Changing a nanobody against a parabasalid prefoldin subunit

The target is a prefoldin subunit family protein from Parabasalia, possibly just one domain of it.

Target sequence: MTVRREFPEEQKKQYYKLCAEDDRLGDNLAKFSAQLELELRQRRTKYLTRHEISKLNPSVPVYQSCGKAFILDTVPNTLTTLRSDLAQADKHILMIKKTGIHIQAQQAQIKGQINELLRSVLNK

Starting nanobody, numbered sequentially along the chain: QVQLVESGGGLVQAGGSLRLSCAASGRTSGPNAMGWFRQAPGKERESVAAIMSSGDSTHYADSVKGRFTISRDNSKNTVYLQMNSLKPEDTAVYYCAALYVDGRTGGSLAIYWGQGTQVTVSS

Co-folded model of the target and the binder:
Amino acid sequence: MTVRREFPEEQKKQYYKLCAEDDRLGDNLAKFSAQLELELRQRRTKYLTRHEISKLNPSVPVYQSCGKAFILDTVPNTLTTLRSDLAQADKHILMIKKTGIHIQAQQAQIKGQINELLRSVLNK
Amino acid sequence: QVQLVESGGGLVQAGGSLRLSCAASGRTSGPNAMGWFRQAPGKERESVAAIMSSGDSTHYADSVKGRFTISRDNSKNTVYLQMNSLKPEDTAVYYCAALYVDGRTGGSLAIYWGQGTQVTVSS
């Protein structure tokens, strides 16, 4: 006959605490994944814009958005600004990826602690 | 009411193989973790292998690593223990255990144990 045993109260509390941390880290990973997708889309837009601007005669006027206004600029200046913006976007993307790897490592550690807790309770 | 039904035990020659099965029933959702434990005469019960439903992670005792494989079929709520290259030291009563959790922030946590199945490995 199958025998039922109660989960020890102290280990039960620890289990719920670890599950909450696992859930919190999962939520953070989802937030960073969404941010990465946005940053990649914005980078792609800037990359394609630079490509199109590079085809223009250098004397053609270029209007750029600046808050609520547009600023008249040149093709060379616009390309310099886009190059700088793309470099900054690449730095942001790298940092988001590094943060995600760190959070994944933390979550793996929490999942390991959950497994060990359950093993220890099953052994009693 | 949760029921654990173990099968597959028996007598086998050293070097042989056996496959243990444990079917869990009595709840719509399957167990969150299942494991196999064994107890030889005069010894304390020890963990043999465990498998988690949520992470698909497995754990093995050092004494069985490489020879035993735990697996599961979630459609049948059944866990298996494939035991290869059996040794006389593996002789024991093998128990299935299942852990059910009704929530991650609160609720009922319960552990269920089967009756055990005898595995005897002769030289």

All structures and binding effects here were predicted by computation, and none was measured.

Round 1 was G106F/L109Y, both in the nanobody's CDR3. Gly106 only grazed the target's Tyr16, while Leu109 sat against its Phe7, Lys12, Tyr15 and Tyr16. The pair was predicted to be deleterious, and the starting design remained the current lead. The variant could not be placed reliably on the target, perhaps because the added rings crowded the loop.

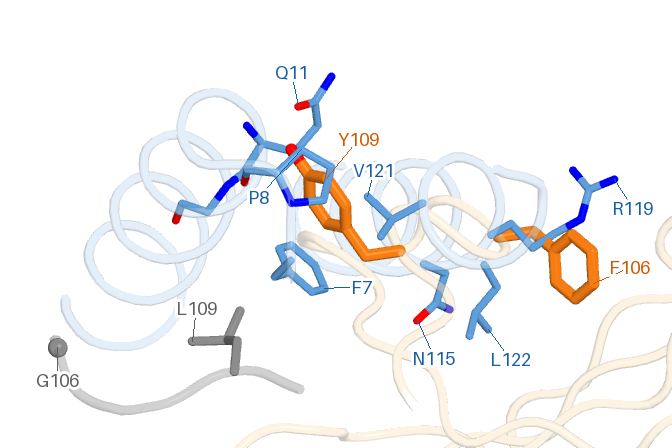
G106F/L109Y overlaid on the earlier pose near target Phe7, Lys12 and Val121, with old side chains gray, new ones orange and target residues blue. Throughout, dashed lines are the polar contacts of just the one model drawn; a bond that most other predictions lack is treated as absent in the text.

Round 2 combined A50Y/R104E. Ala50 in CDR2 brushed the target's Arg119. Arg104 in CDR3 formed salt bridges with the target's Asp22 and Asp23, lay against Cys19 and hydrogen-bonded to its backbone. This ranked worse, with no dependable pose. Putting a negative charge beside the aspartates is a plausible cause, though the tyrosine may have contributed.

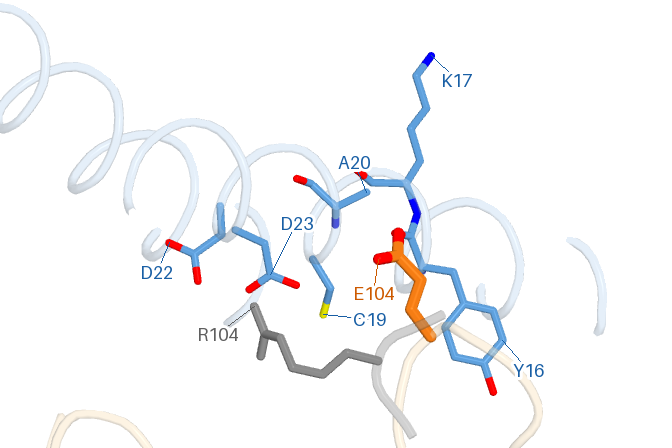
R104E superimposed on the earlier pose, with target Cys19, Asp22 and Asp23.

Round 3 tried A33R/A110Q. Ala33 in CDR1 was at the edge of contact with the target's Leu118, and Ala110 in CDR3 rested on its Arg4. The result was computed to be unfavorable. The binding geometry was uncertain, so it is only a guess that long polar side chains fitted poorly where alanines had been.

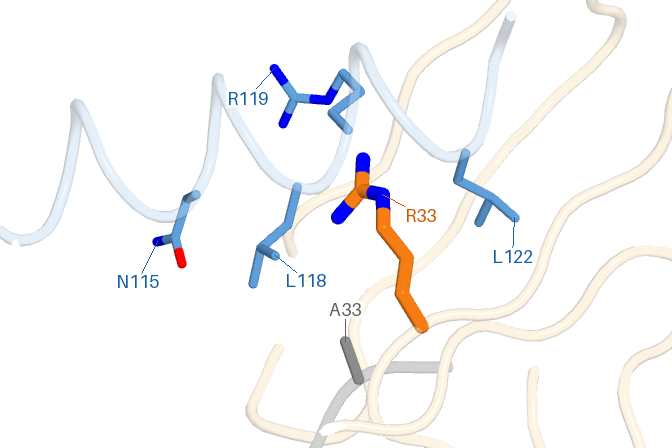
A33R with target Asn115, Leu118, Arg119 and Leu122.

Round 4 made I111L/Y112R in CDR3. Ile111 paired backbone to backbone with Arg5 in the target's N-terminal strand and touched Phe7 and Val121. Tyr112 lay against the target's Thr2 and Arg4, hydrogen-bonding to the latter. The variant ranked worse and gave no trustworthy complex. Losing the ring and bringing a positive charge next to Arg4 could explain that.

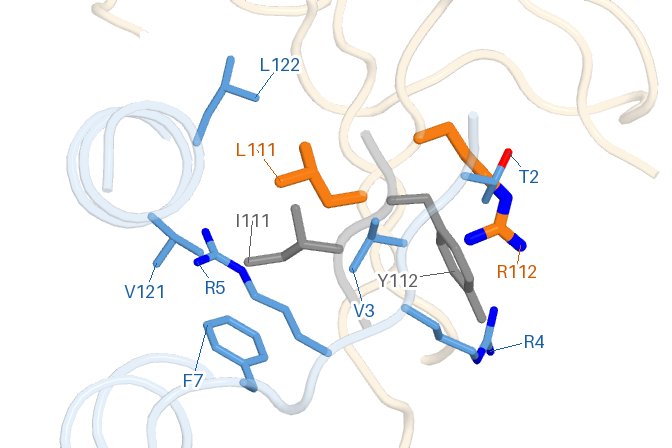
I111L/Y112R with target Thr2, Arg4, Arg5, Phe7 and Val121.

Round 5 was A97L/L99E, at the start of CDR3. Ala97 hardly reached the target's Leu122, and Leu99 nestled against its Phe7 and Leu118. These changes were predicted to be deleterious, leaving the pose unresolved. Burying glutamate in a hydrophobic patch is usually costly, but the larger residue at 97 could also have mattered.

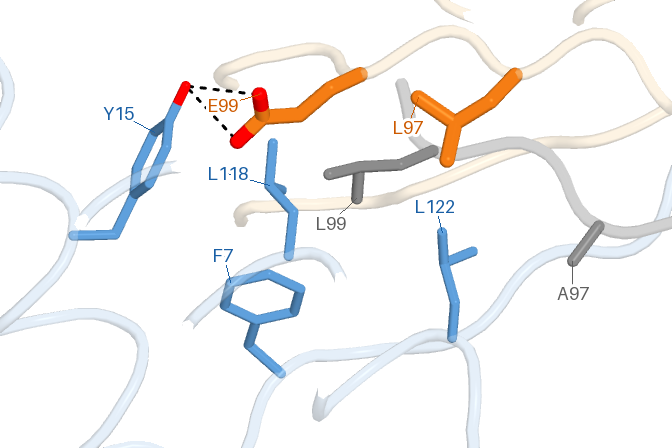
A97L/L99E with target Phe7, Tyr15, Leu118 and Leu122.

Round 6 paired L99I/I111V. Leu99 touched the target's Phe7 and Leu118, and Ile111 held the backbone of Arg5 while contacting Phe7 and Val121. The pair was computed to be favorable and became the current lead. Ile99 kept the leucine's partners and added the target's Val121 and Leu122, while Val111 retained the backbone pairing but gave up the packing. New hydrogen bonds ran from the nanobody's Ser108 to target Arg4 and from its Leu109 backbone to Glu6. Together, the branched side chains may have let CDR3 settle more closely.

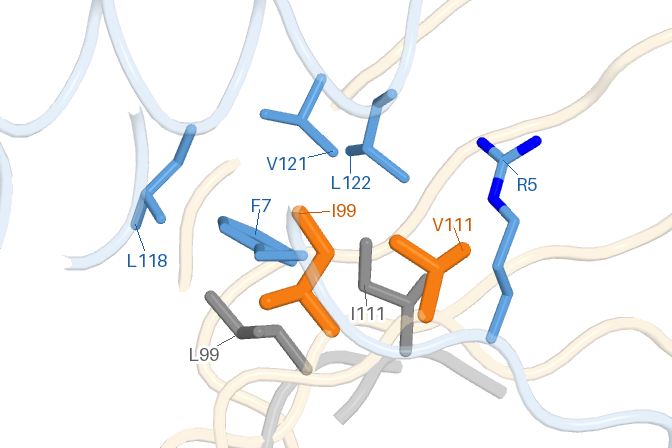
L99I/I111V with target Arg5, Phe7, Leu118, Val121 and Leu122.

Round 7 introduced G107L/L109R into that lead's CDR3. Gly107 hydrogen-bonded through its backbone to the target's Tyr16. Leu109 made backbone bonds to the target's Glu6 and Phe7 and packed among Phe7, Lys12, Tyr15 and Tyr16. The prediction was strongly deleterious, with no credible pose. A long cation may have been a poor match for this largely aromatic site beside Lys12, although the changes were not separated.

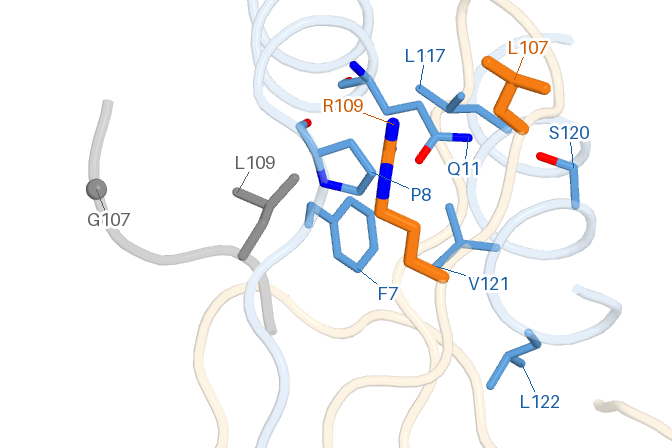
G107L/L109R overlaid on the earlier pose, with target Phe7, Pro8, Gln11 and Val121.

Round 8 tested S54A/G103F. Ser54 in CDR2 had no lasting contact, and Gly103 in CDR3 skimmed the target's Tyr15 and Tyr16. This ranked far worse, and its position on the target was uncertain. The sparse original contacts don't explain it, though a rigid ring at 103 might have disturbed the loop.

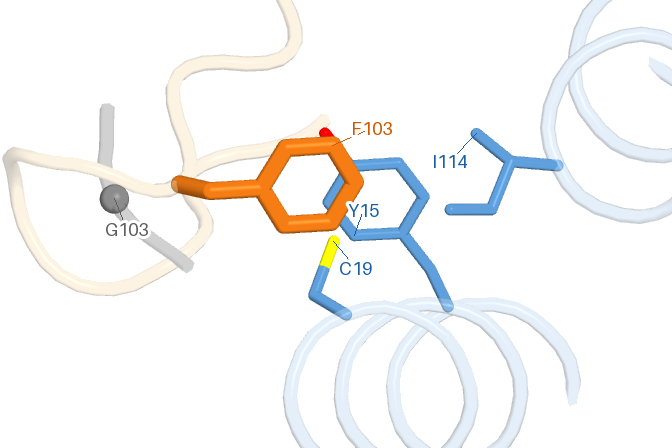
G103F superimposed on the earlier pose, with target Tyr15, Cys19 and Ile114.

Round 9 was S57L/R104E. In the current lead, Ser57 of CDR2 hydrogen-bonded to the target's Arg119, and Arg104 still engaged its Cys19, Asp22 and Asp23. The combination was computed to be unfavorable, again without a reliable complex. Sharing R104E with round 2 strengthened the case for charge repulsion, but leucine also removed the serine's hydroxyl.

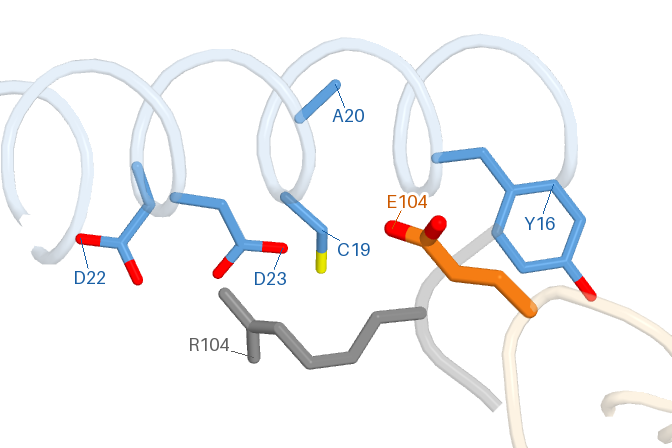
R104E placed on the earlier pose beside target Tyr16, Cys19, Asp22 and Asp23.

Round 10 brought A33V/Y112G. Ala33 now grazed the target's Leu122, while Tyr112 still covered its Thr2 and Arg4 and hydrogen-bonded to Arg4. The variant ranked much worse and could not be positioned with confidence. Glycine probably cost both packing and strand rigidity. However, round 3 had also enlarged Ala33, so valine remained a suspect.

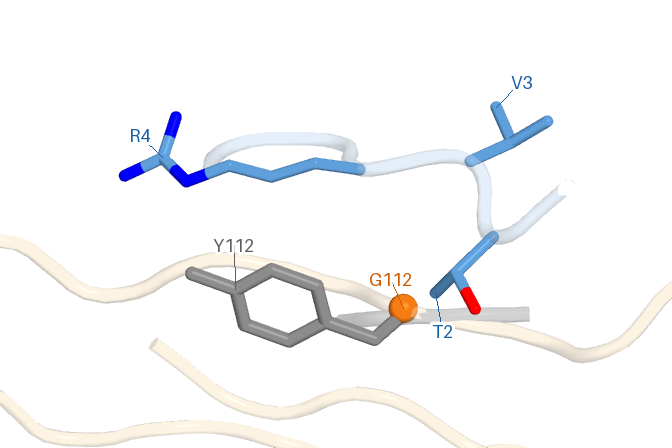
Y112G overlaid on the earlier pose, with target Thr2, Val3 and Arg4.

Round 11 combined A97D/G103R in CDR3. Ala97 had only marginal contact with the target's Leu122, as did Gly103 with its Tyr15 and Tyr16. The pair was predicted to be beneficial and became the current lead. Asp97 packed against Leu122, and Arg103 had no consistent partner. The nanobody's Trp113 gained contact with target Arg5, while its Phe37 lost Leu122 and its Arg104 lost Cys19. These contacts don't readily explain the gain, though extra positive charge in the loop near the target's Asp22 and Asp23 may have helped.

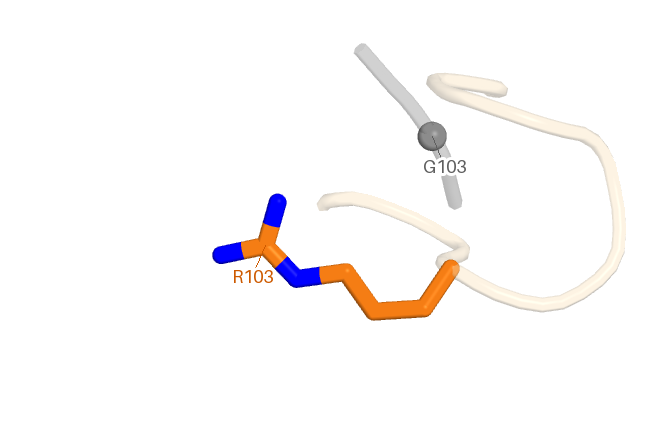
G103R, with no target residue close enough to be drawn.

Round 12 made T58V/H59Q in CDR2. Thr58 brushed the target's Arg119, and His59 lay against it. The effect was predicted to be neutral, so the lead was unchanged. Val58 made no stable contact, while Gln59 kept the packing and added a hydrogen bond to Arg119. Such a bond may earn little when water can serve as a partner instead.

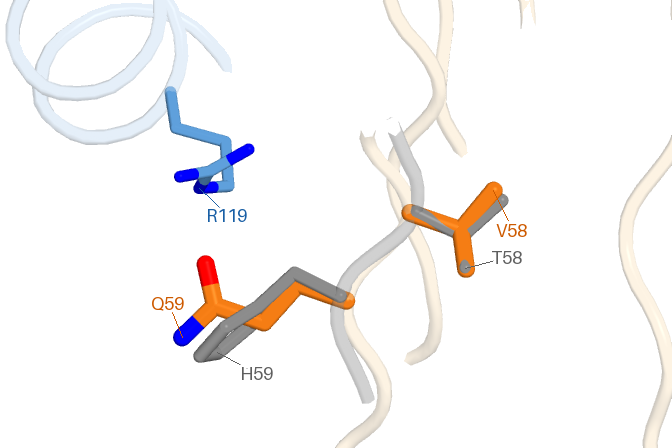
T58V/H59Q with target Arg119.

Round 13 tried G107E/V111L. Gly107 bonded through its backbone to the target's Tyr16, and Val111 paired with the backbone of Arg5 and now touched Phe7. The variant ranked about the same and was not carried forward. Both backbone bonds survived, and Leu111 packed against the target's Arg5 and Val121 instead of Phe7. These positions seemed to contribute mainly through their backbones, leaving some freedom in the side chains.

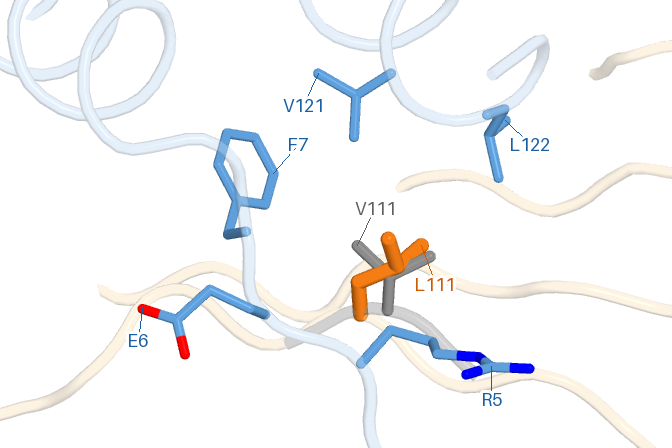
V111L with target Arg5, Phe7 and Val121.

Round 14 was D97L/V111L. Asp97 rested on the target's Leu122, and Val111 contacted its Arg5 and Phe7. This was computed to be unfavorable. Leu97 still touched Leu122 and Leu111 paired with and packed against Arg5, but the nanobody's Met52 lost a contact with target Arg119. Since V111L had been tolerated alongside G107E, leucine at 97 was the likelier cause, perhaps because its bulk shifted the fit.

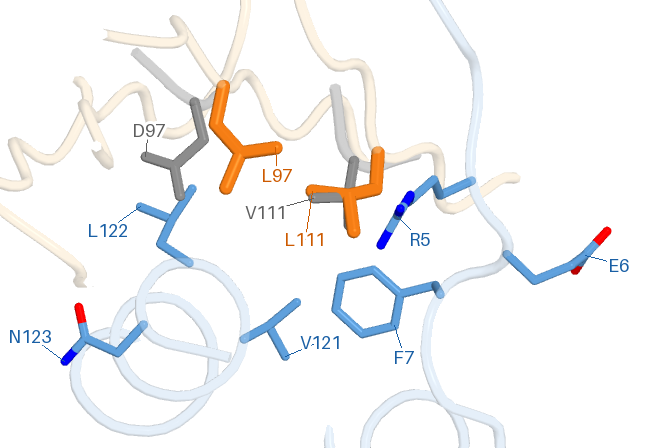
D97L/V111L with target Arg5, Phe7, Val121 and Leu122.

Round 15 paired S54I/L109G. Ser54 in CDR2 had no regular partner, whereas Leu109 in CDR3 packed against the target's Phe7, Lys12 and Tyr15. The variant ranked far better and became the current lead. Ile54 packed against Lys111 and Ile114 on the target's C-terminal helix and made a backbone hydrogen bond to Asn115. Gly109 paired with the backbone of Phe7. The nanobody's Val101 gained target Phe7 and Lys12, its Asn32 hydrogen-bonded to Tyr15, and its Val111 lost Phe7. Isoleucine likely claimed unused hydrophobic surface while glycine made room for Val101, but neither change was tested alone.

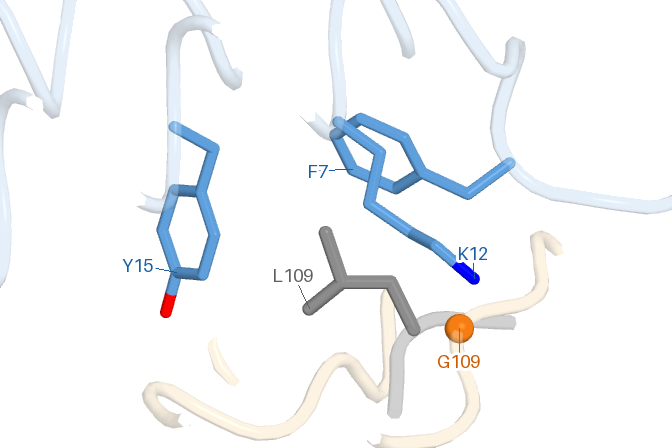
L109G with target Phe7, Lys12 and Tyr15.

That design was the best overall, carrying S54I/A97D/L99I/G103R/L109G/I111V. It ranked far better than the start and had a confidently predicted interface. In its final model, the nanobody's Arg103 held the target's Cys19, Asp22 and Asp23, while Arg104 bonded through its backbone to Tyr16.

Final sequence: QVQLVESGGGLVQAGGSLRLSCAASGRTSGPNAMGWFRQAPGKERESVAAIMSIGDSTHYADSVKGRFTISRDNSKNTVYLQMNSLKPEDTAVYYCDAIYVDRRTGGSGAVYWGQGTQVTVSS

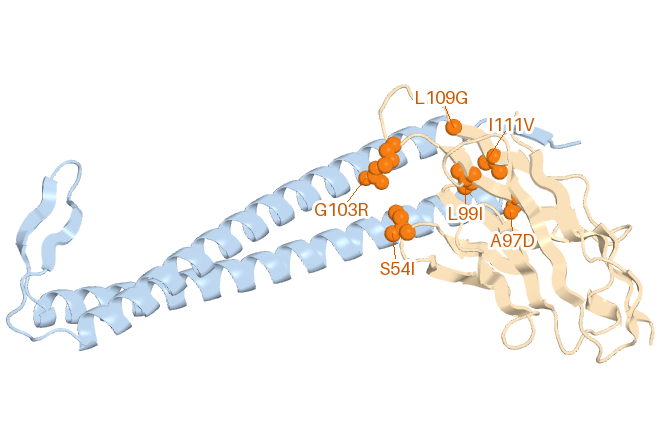
The whole final complex, with the target pale blue, the nanobody pale orange and side chains that differ from the start as orange spheres.

For this target, the predictions favored backbone pairing of nanobody Gly109, Val111 and Trp113 with target Phe7, Arg5 and Val3, with Tyr112 covering Thr2 and Arg4. They favored branched hydrophobic side chains on the helices: nanobody Ile99 against target Leu118, Val121 and Leu122 as well as nearby Phe7, Val101 against Lys12 and Tyr15, and Ile54 against Lys111 and Ile114. The nanobody's Met52 added packing on target Asn115, Leu118 and Arg119. The target's Asp22 and Asp23 were consistently met by a CDR3 arginine, and aspartate was preferred to leucine at nanobody position 97.

The predictions argued against nanobody designs with glutamate at 99 or 104, tyrosine or arginine at 109, phenylalanine at 103, a larger residue at 33, or the loss of Tyr112. Each came with a second change, so these are cautions about likely causes rather than isolated effects.